Tuning a nanobody against an MmcQ/YjbR family protein

An isoleucine sits among aspartates on a helix of an MmcQ/YjbR family DNA-binding protein from Alphaproteobacteria, offering a nanobody a greasy foothold in acidic surroundings.

Target sequence: MTLDDYNGFCASLPATNHVVQWGGAHVWKVGTKVFAIGGWDQGRQLFVTFKCSDIAYDVLKEQPGLRPAPYLASRGMKWIQRQTSQSMDDGALEDYLRESHRLVALKLTKQARKELGLGAS

Starting nanobody: EVQLVESGGGLVQAGGSLRLFCAASGFTFSNNELAWLRQAPGKRREWVALISVQLYTFYAKSVKDRFTISRDNAKNTVSLQMNSLKPEDTAIYFCAKEDEDDETREISWGQGTQVTVSS

The two are predicted to dock like this:
């Protein structure tokens, strides 16, 4: 997944916005909350970090090319970083980015979700 | 009411095979990630396999290449094909989904089905 593919996919999700932070990381938010972090584009595969469920975290953290997200794991946060496509191809990554967006959106207030058009009722 | 009902367990000799089934109801099955997990006597519950909404699959290292998770969205079932079984695979096997509420991280489980692998 190229940086452009990553940004294009994240932009396609509802109510998203984008900032470039911390030495060039491409951070995507739903409303006010981060759901994806993309960085370390060194002419190689982009590292993409996303939130996941407890079930997914326990399984994915052991897969080759995936790891607990740096810095977040030491704080007990269940985020996964994909470093290579060995276990998770780009289609699977998009699926988990969509899930990250959904999980993070649930942390918004009901009023905020409604105003952003995110209310799955 | 969310319901998950596992079946297909039994006694099998090492090197043998079993297929587990999980019948699901009470939620929109096709919108949910599903998993198999197991618990051996005196041990922690461990994750075995995961299948995403888009049919991507992931396995614990201990079962990779021996176990296959699959789902049938038309029948609301998730299955676990277990091959080359070892005594270490002896456990109660549970089908599980996680609630959509990230803060609670609640997991719905079935009652489980016993798999016993004799040497």
């Amino acid at each position: 997944m190229t940086l452009d593919d990553y940004n294009g996919f994240c932009a396609s999700l509802p109510a998203t916005n984008h900032v470039v932070q911390w030495g060039g990381a491409h951070v995507w938010k739903v409303g006010t909350k981060v759901f994806a972090i993309g960085g370390w584009d060194q002419g190689r595969q982009l590292f993409v970090t996303f939130k996941c469920s407890d079930i997914a975290y326990d399984v994915l953290k052991e897969q080759p090319g995936l790891r607990p997200a740096p810095y977040l794991a030491s704080r007990g946060m269940k985020w996964i970083q994909r470093q290579t496509s060995q276990s998770m191809d780009d289609g699977a990554l998009e699926d988990y980015l969509r899930e990250s967006h959904r999980l993070v959106a649930l942390k918004l207030t009901k009023q905020a979700r409604k105003e952003l058009g995110l209310g799955a009722s | 009411e969310v319901q998950l009902v596992e079946s297909g367990g039994g006694l099998v000799q090492a090197g043998g095979s079993l297929r587990l089934f999980c019948a699901a109801s009470g939620f929109t099955f096709s919108n949910n990630e599903l998993a198999w997990l197991r618990q051996a006597p005196g041990k922690r519950r461990e994750w075995v396999a995961l299948i995403s909404v888009q049919l991507y699959t992931f396995y614990a290292k201990s079962v990779k290449d021996r176990f296959t998770i699959s789902r049938d969205n038309a029948k609301n079932t998730v299955s676990l094909q277990m091959n080359s079984l070892k005594p270490e695979d002896t456990a109660i096997y549970f089908c599980a989904k996680e609630d959509e509420d990230d803060e609670t991280r609640e997991i719905s489980w079935g009652q489980g089905t016993q798999v016993t692998v004799s040497s």

All structures here are computed, and each change in binding is a prediction model's judgement of the interface, not a measurement. Residues are numbered sequentially along each chain, without an antibody scheme, and mutations are always in the nanobody.

That isoleucine, target Ile55, starts out against the nanobody's framework Trp47 and CDR3 Ile107. CDR2 covers a neighbouring patch that includes target Leu60, Asp95 and Tyr96. The starting nanobody is the first running best.

1. Q: What does Glu100→Ile do in CDR3? A: Predicted affinity is much higher. The glutamate only grazes target Arg102 and Leu106, whereas isoleucine settles against target Ser53 and Leu103, and binder Asp102 gains a salt bridge to target Arg113. A hydrophobic side chain probably suits this leucine-lined spot. The variant becomes the running best.

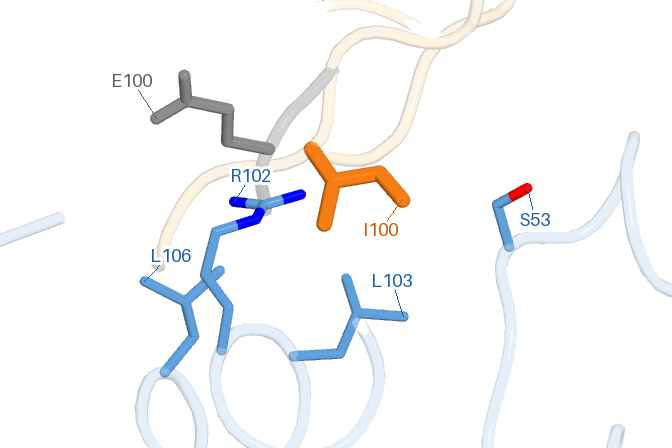
Glu100→Ile near target Ser53, Arg102, Leu103 and Leu106, with the old side chain gray, the new one orange and target residues blue. Here and below, any dashes link polar atoms that lie close in one sampled model; the discussion ignores those that don't recur across predictions.

2. Q: How does Asp102→Pro fare in the same loop? A: The modelled interaction gets weaker. Proline trades the salt bridge with target Arg113 for contact with target Leu106, while binder Ile100 shifts from target Ser53 to Arg102. The rigid ring may reposition the loop.

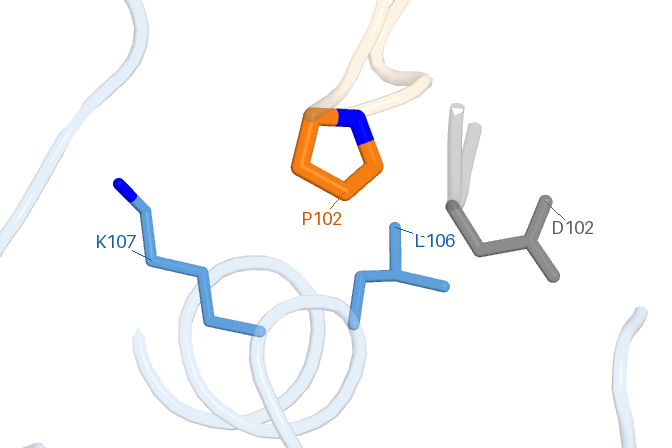
Asp102→Pro near target Leu106 and Lys107, with the old binder laid onto the new pose.

3. Q: What about Tyr56→Met in CDR2? A: The modelled interface deteriorates sharply. Tyrosine lies across target Gly91, Ala92 and Asp95 and hydrogen-bonds to the Ala92 backbone. Methionine touches only Ala92, and binder Ser52 loses its hydrogen bond to target Asp95. A flat ring seems to cover this helix better.

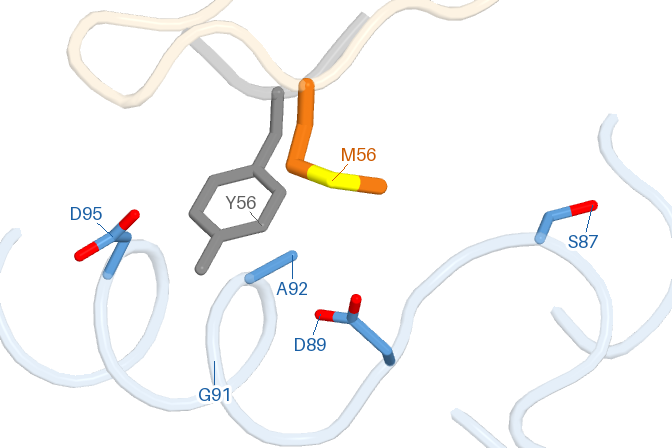
Tyr56→Met beside target Gly91, Ala92 and Asp95.

4. Q: Does the shortening in Glu98→Asp matter to CDR3? A: It is predicted to be deleterious. Aspartate keeps the hydrogen bonds to the backbone of target Asp54 and Ile55 and adds one to target Ser53. However, it stops packing against Asp54, and binder Ile100 leaves Ser53, suggesting that reach matters.

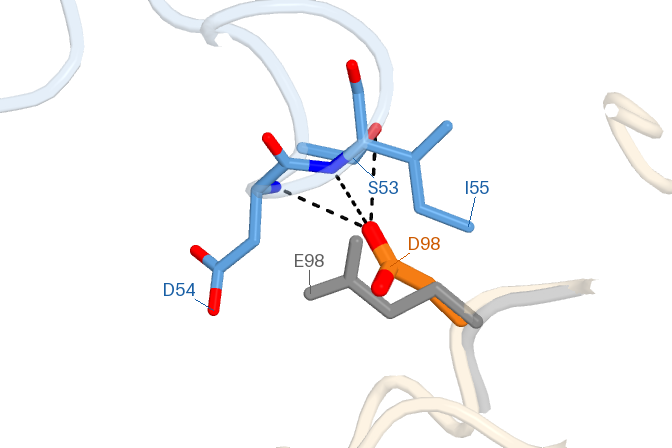
Glu98→Asp beside target Ser53, Asp54 and Ile55.

5. Q: What follows from Gln54→His in CDR2? A: Predicted affinity is about the same. Both residues rest on target Asp95, and histidine adds hydrogen bonds through its side chain and backbone. These may merely replace bonds to water. Glutamine stays.

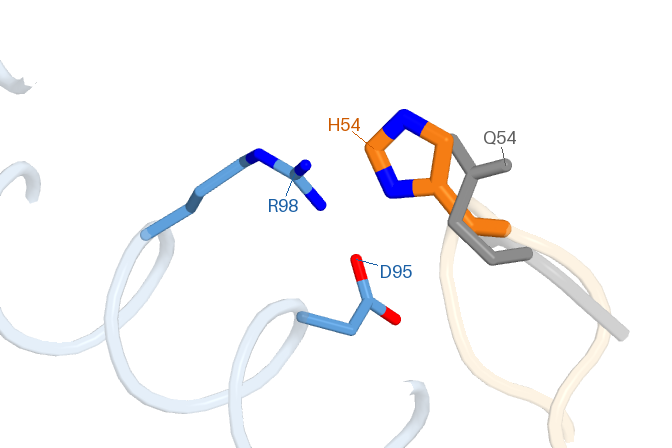
Gln54→His near target Asp95 and Arg98.

6. Q: And Ala35→Val in CDR1? A: The mutation is predicted to be neutral and is not kept. Valine presses on target Ile55, which alanine hardly reaches, but binder Trp47 loses contact with Ile55 and its hydrogen bond to target Asp58. Gains and losses appear to cancel.

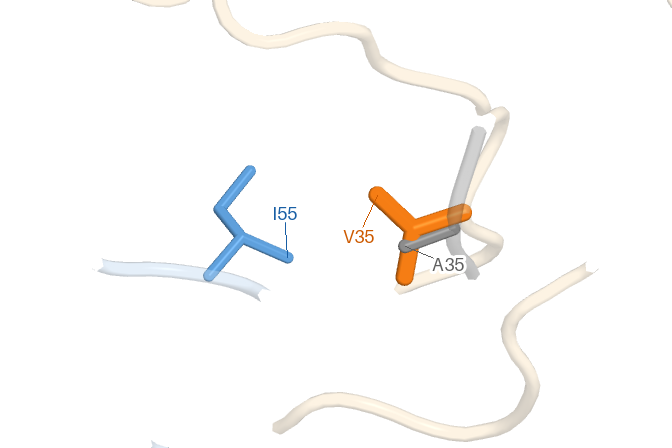
Ala35→Val beside target Ile55.

7. Q: How does CDR3 respond to Ile107→Ala? A: Predicted affinity is much lower. Alanine still touches target Ile55, but binder Ile100 loses target Ser53 and binder Asp102 loses its salt bridge. The larger side chain may brace the whole loop.

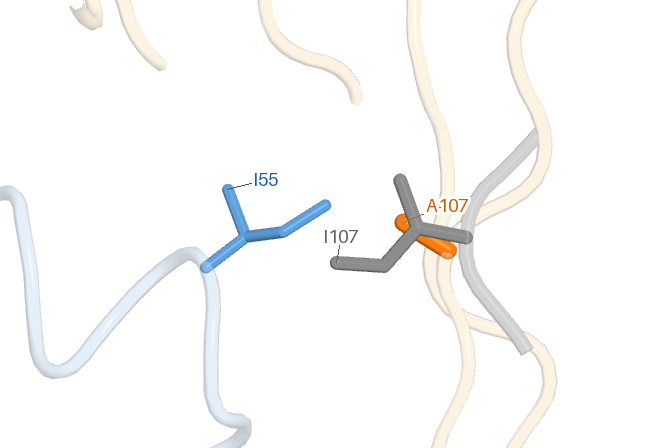
Ile107→Ala beside target Ile55.

8. Q: What happens with Tyr59→Arg in CDR2 plus Arg105→His in CDR3? A: The modelled interface deteriorates. Position 59 loses its backbone hydrogen bond to target Gln63, and position 105 its salt bridge to target Asp54. The bridge from binder Asp102 also goes. Neither mutation can be blamed alone.

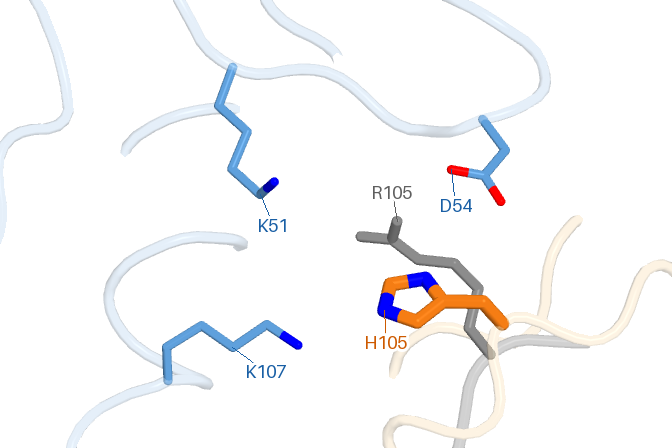
Arg105→His near target Lys51, Asp54 and Lys107.

9. Q: What does Phe58→Thr do in CDR2? A: The modelled interaction gets far weaker. Phenylalanine nestles among target Leu60, Gln63, Met88 and Tyr96. Threonine cannot be placed reliably, so its contacts are unknown, but it is probably too small and polar for this largely hydrophobic pocket.

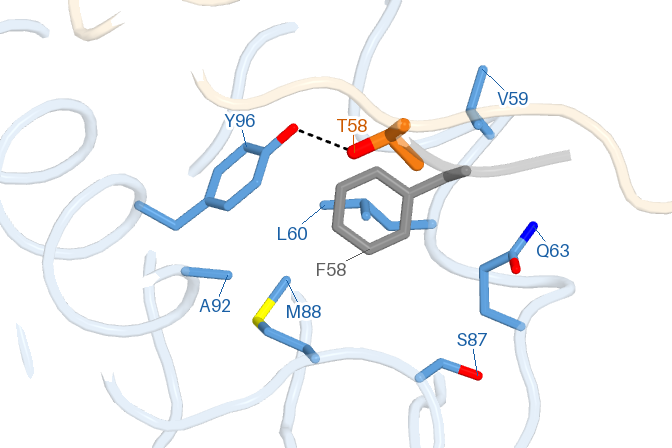
Phe58→Thr among target Leu60, Gln63, Met88 and Tyr96.

10. Q: How about Phe29→Val in CDR1 with Asp101→Thr in CDR3? A: The modelled interface improves, and both join the running best. Position 29 has no stable target contact before or after, and position 101 only brushes target Leu106. Elsewhere, binder Leu50 reaches target Leu60, and the backbones of binder Val53 and Gln54 hydrogen-bond to target Asp95. The effect looks indirect and cannot be assigned to either mutation.

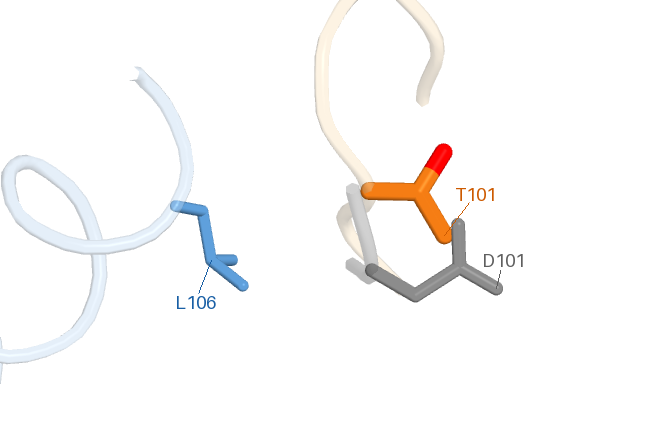
Asp101→Thr near target Leu106.

11. Q: What if CDR2 takes Val53→Met and Phe58→Leu together? A: Predicted affinity is far lower. Methionine lies against target Asp95, Tyr96 and Glu99 but gives up the backbone hydrogen bond to Asp95. Leucine picks up target Val59 while losing target Met88 and Tyr96, toward which binder Tyr56 shifts. An underfilled pocket is plausible, though either mutation could contribute.

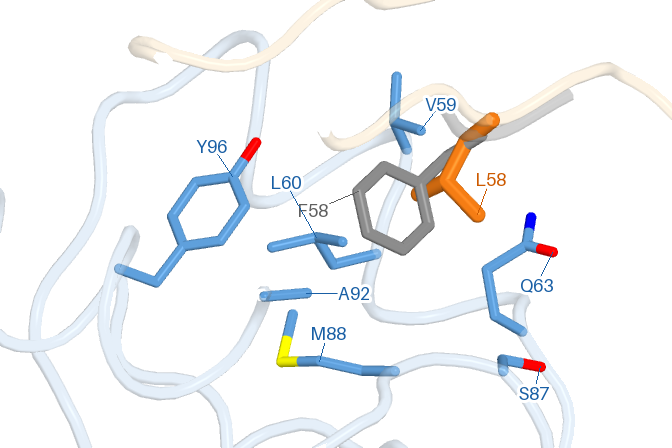
Phe58→Leu among target Val59, Leu60, Gln63, Met88 and Tyr96.

12. Q: Where does Tyr56→Leu lead? A: The modelled interaction gets weaker. Like methionine, leucine keeps target Ala92 but misses Gly91 and Asp95, and binder Ser52 again loses its hydrogen bond. Hydrophobicity alone apparently cannot replace the ring.

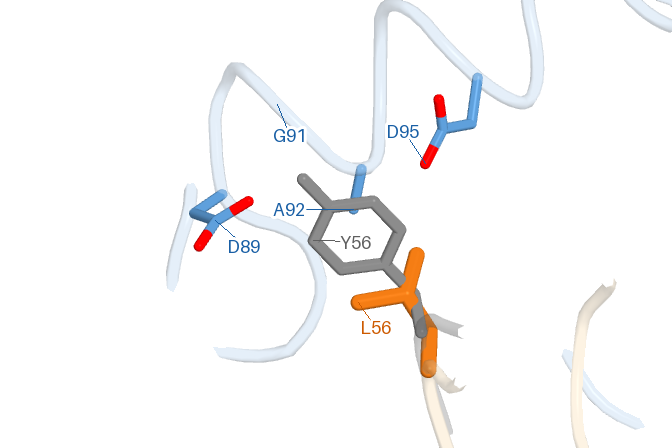
Tyr56→Leu beside target Gly91, Ala92 and Asp95.

13. Q: What does Asp102→Pro do now that binder Val29 and Thr101 are present? A: This time it is predicted to be neutral. Proline again swaps the bridge to target Arg113 for contact with target Leu106, but binder Ile100 keeps its contacts, which may explain the difference. Aspartate stays.

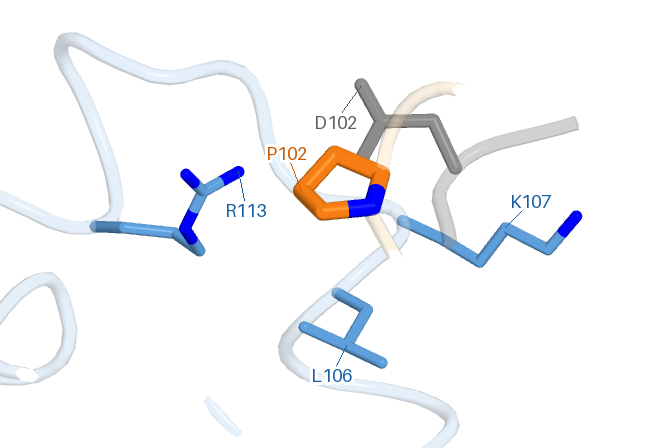
Asp102→Pro near target Leu106, Lys107 and Arg113.

14. Q: How does Ser52→Thr fare in CDR2? A: Predicted affinity hardly moves, and serine stays. Threonine still touches target Tyr96, but binder positions 52, 53 and 54 lose their hydrogen bonds to target Asp95. The contacts do not explain why this costs so little.

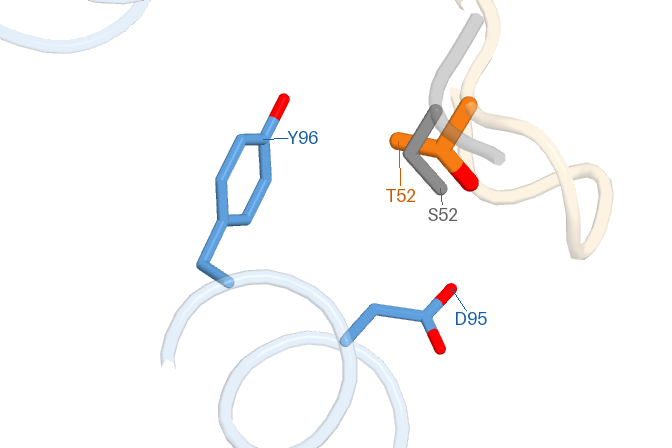
Ser52→Thr beside target Asp95 and Tyr96.

15. Q: What about pairing Asp102→Pro with Arg105→Glu? A: The modelled interaction holds steady, and neither is kept. Proline makes its earlier trade. Position 105 switches its salt bridge from target Asp54 to target Lys107, perhaps offsetting the new repulsion from Asp54.

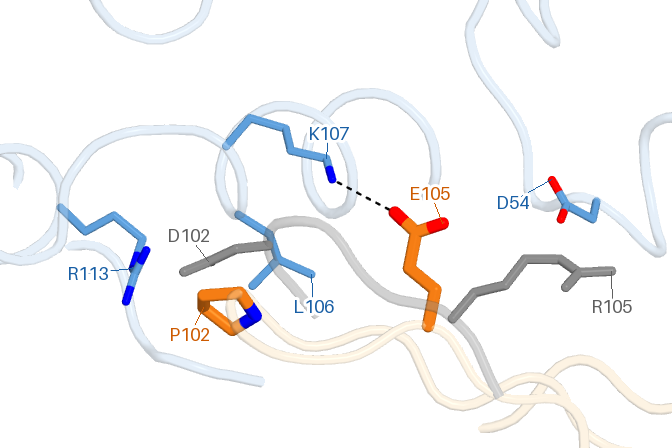
Asp102→Pro and Arg105→Glu near target Asp54, Leu106, Lys107 and Arg113.

16. Q: What comes of Glu98→Tyr? A: It is predicted to be strongly deleterious. Tyrosine still lies against target Ser53, Asp54 and Ile55, but the hydrogen bonds to the target backbone vanish. Backbone NH groups at the start of a helix welcome a carboxylate, which probably explains why glutamate suits this spot despite the nearby negative charge.

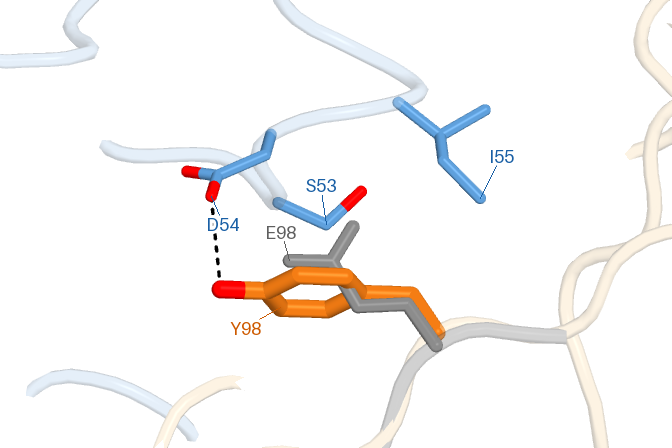
Glu98→Tyr beside target Ser53, Asp54 and Ile55.

17. Q: And Asp99→Asn, next door in CDR3? A: Predicted affinity is higher, making this the running best. Neither residue makes lasting contact with the target, so the contacts give no explanation. Removing a negative charge from an acidic loop might help it settle.

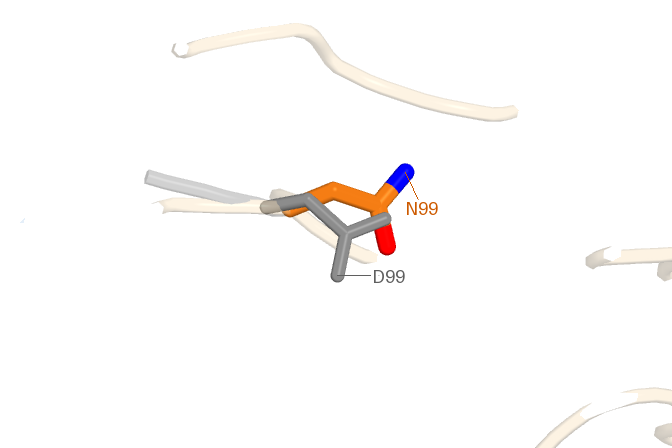
Asp99→Asn, with no target residue close enough to be drawn.

18. Q: What do Glu98→Ser and Asp102→Pro do together? A: The modelled interface deteriorates. Serine only skims target Ser53, Asp54 and Ile55, losing the backbone hydrogen bonds. Proline still touches target Leu106 and Arg113 but forms no salt bridge, and binder Glu103 loses its bridge to target Lys110. Earlier variants cast suspicion on position 98, though this pair does not isolate it.

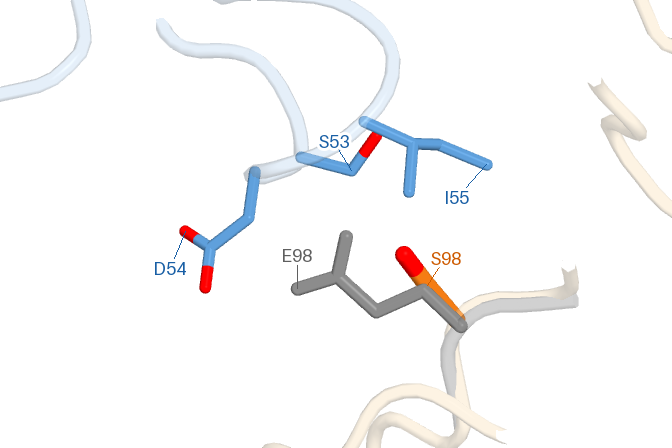
Glu98→Ser beside target Ser53, Asp54 and Ile55.

The overall best is variant 17, carrying Phe29→Val, Asp99→Asn, Glu100→Ile and Asp101→Thr. Its interface is confidently modelled, and its predicted affinity is much higher than that of the start.

Final nanobody: EVQLVESGGGLVQAGGSLRLFCAASGFTVSNNELAWLRQAPGKRREWVALISVQLYTFYAKSVKDRFTISRDNAKNTVSLQMNSLKPEDTAIYFCAKENITDETREISWGQGTQVTVSS

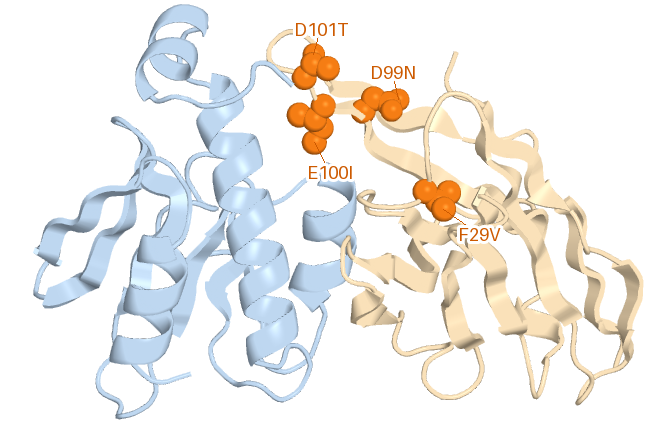
The final complex, with the target pale blue, the binder pale orange and side chains that differ from the start as orange spheres.

What does this target want from a binder? In CDR2, the predictions favor aromatic rings: Phe58 in the pocket by target Leu60, Met88 and Tyr96, and Tyr56 across the helix at target Ala92. In CDR3, they favor Glu98 bonding to the backbone of target Asp54 and Ile55, hydrophobic Ile100 against target Leu103, and bulky Ile107 on target Ile55. Uncharged asparagine is preferred to aspartate at binder position 99.

The changes to avoid are replacing those rings, trimming Ile107, and exchanging Glu98 for a shorter or aromatic side chain. Extra hydrogen bonds to target Asp95 do not reliably raise predicted affinity, and the value of the salt bridge to target Arg113 seems to depend on the rest of the binder.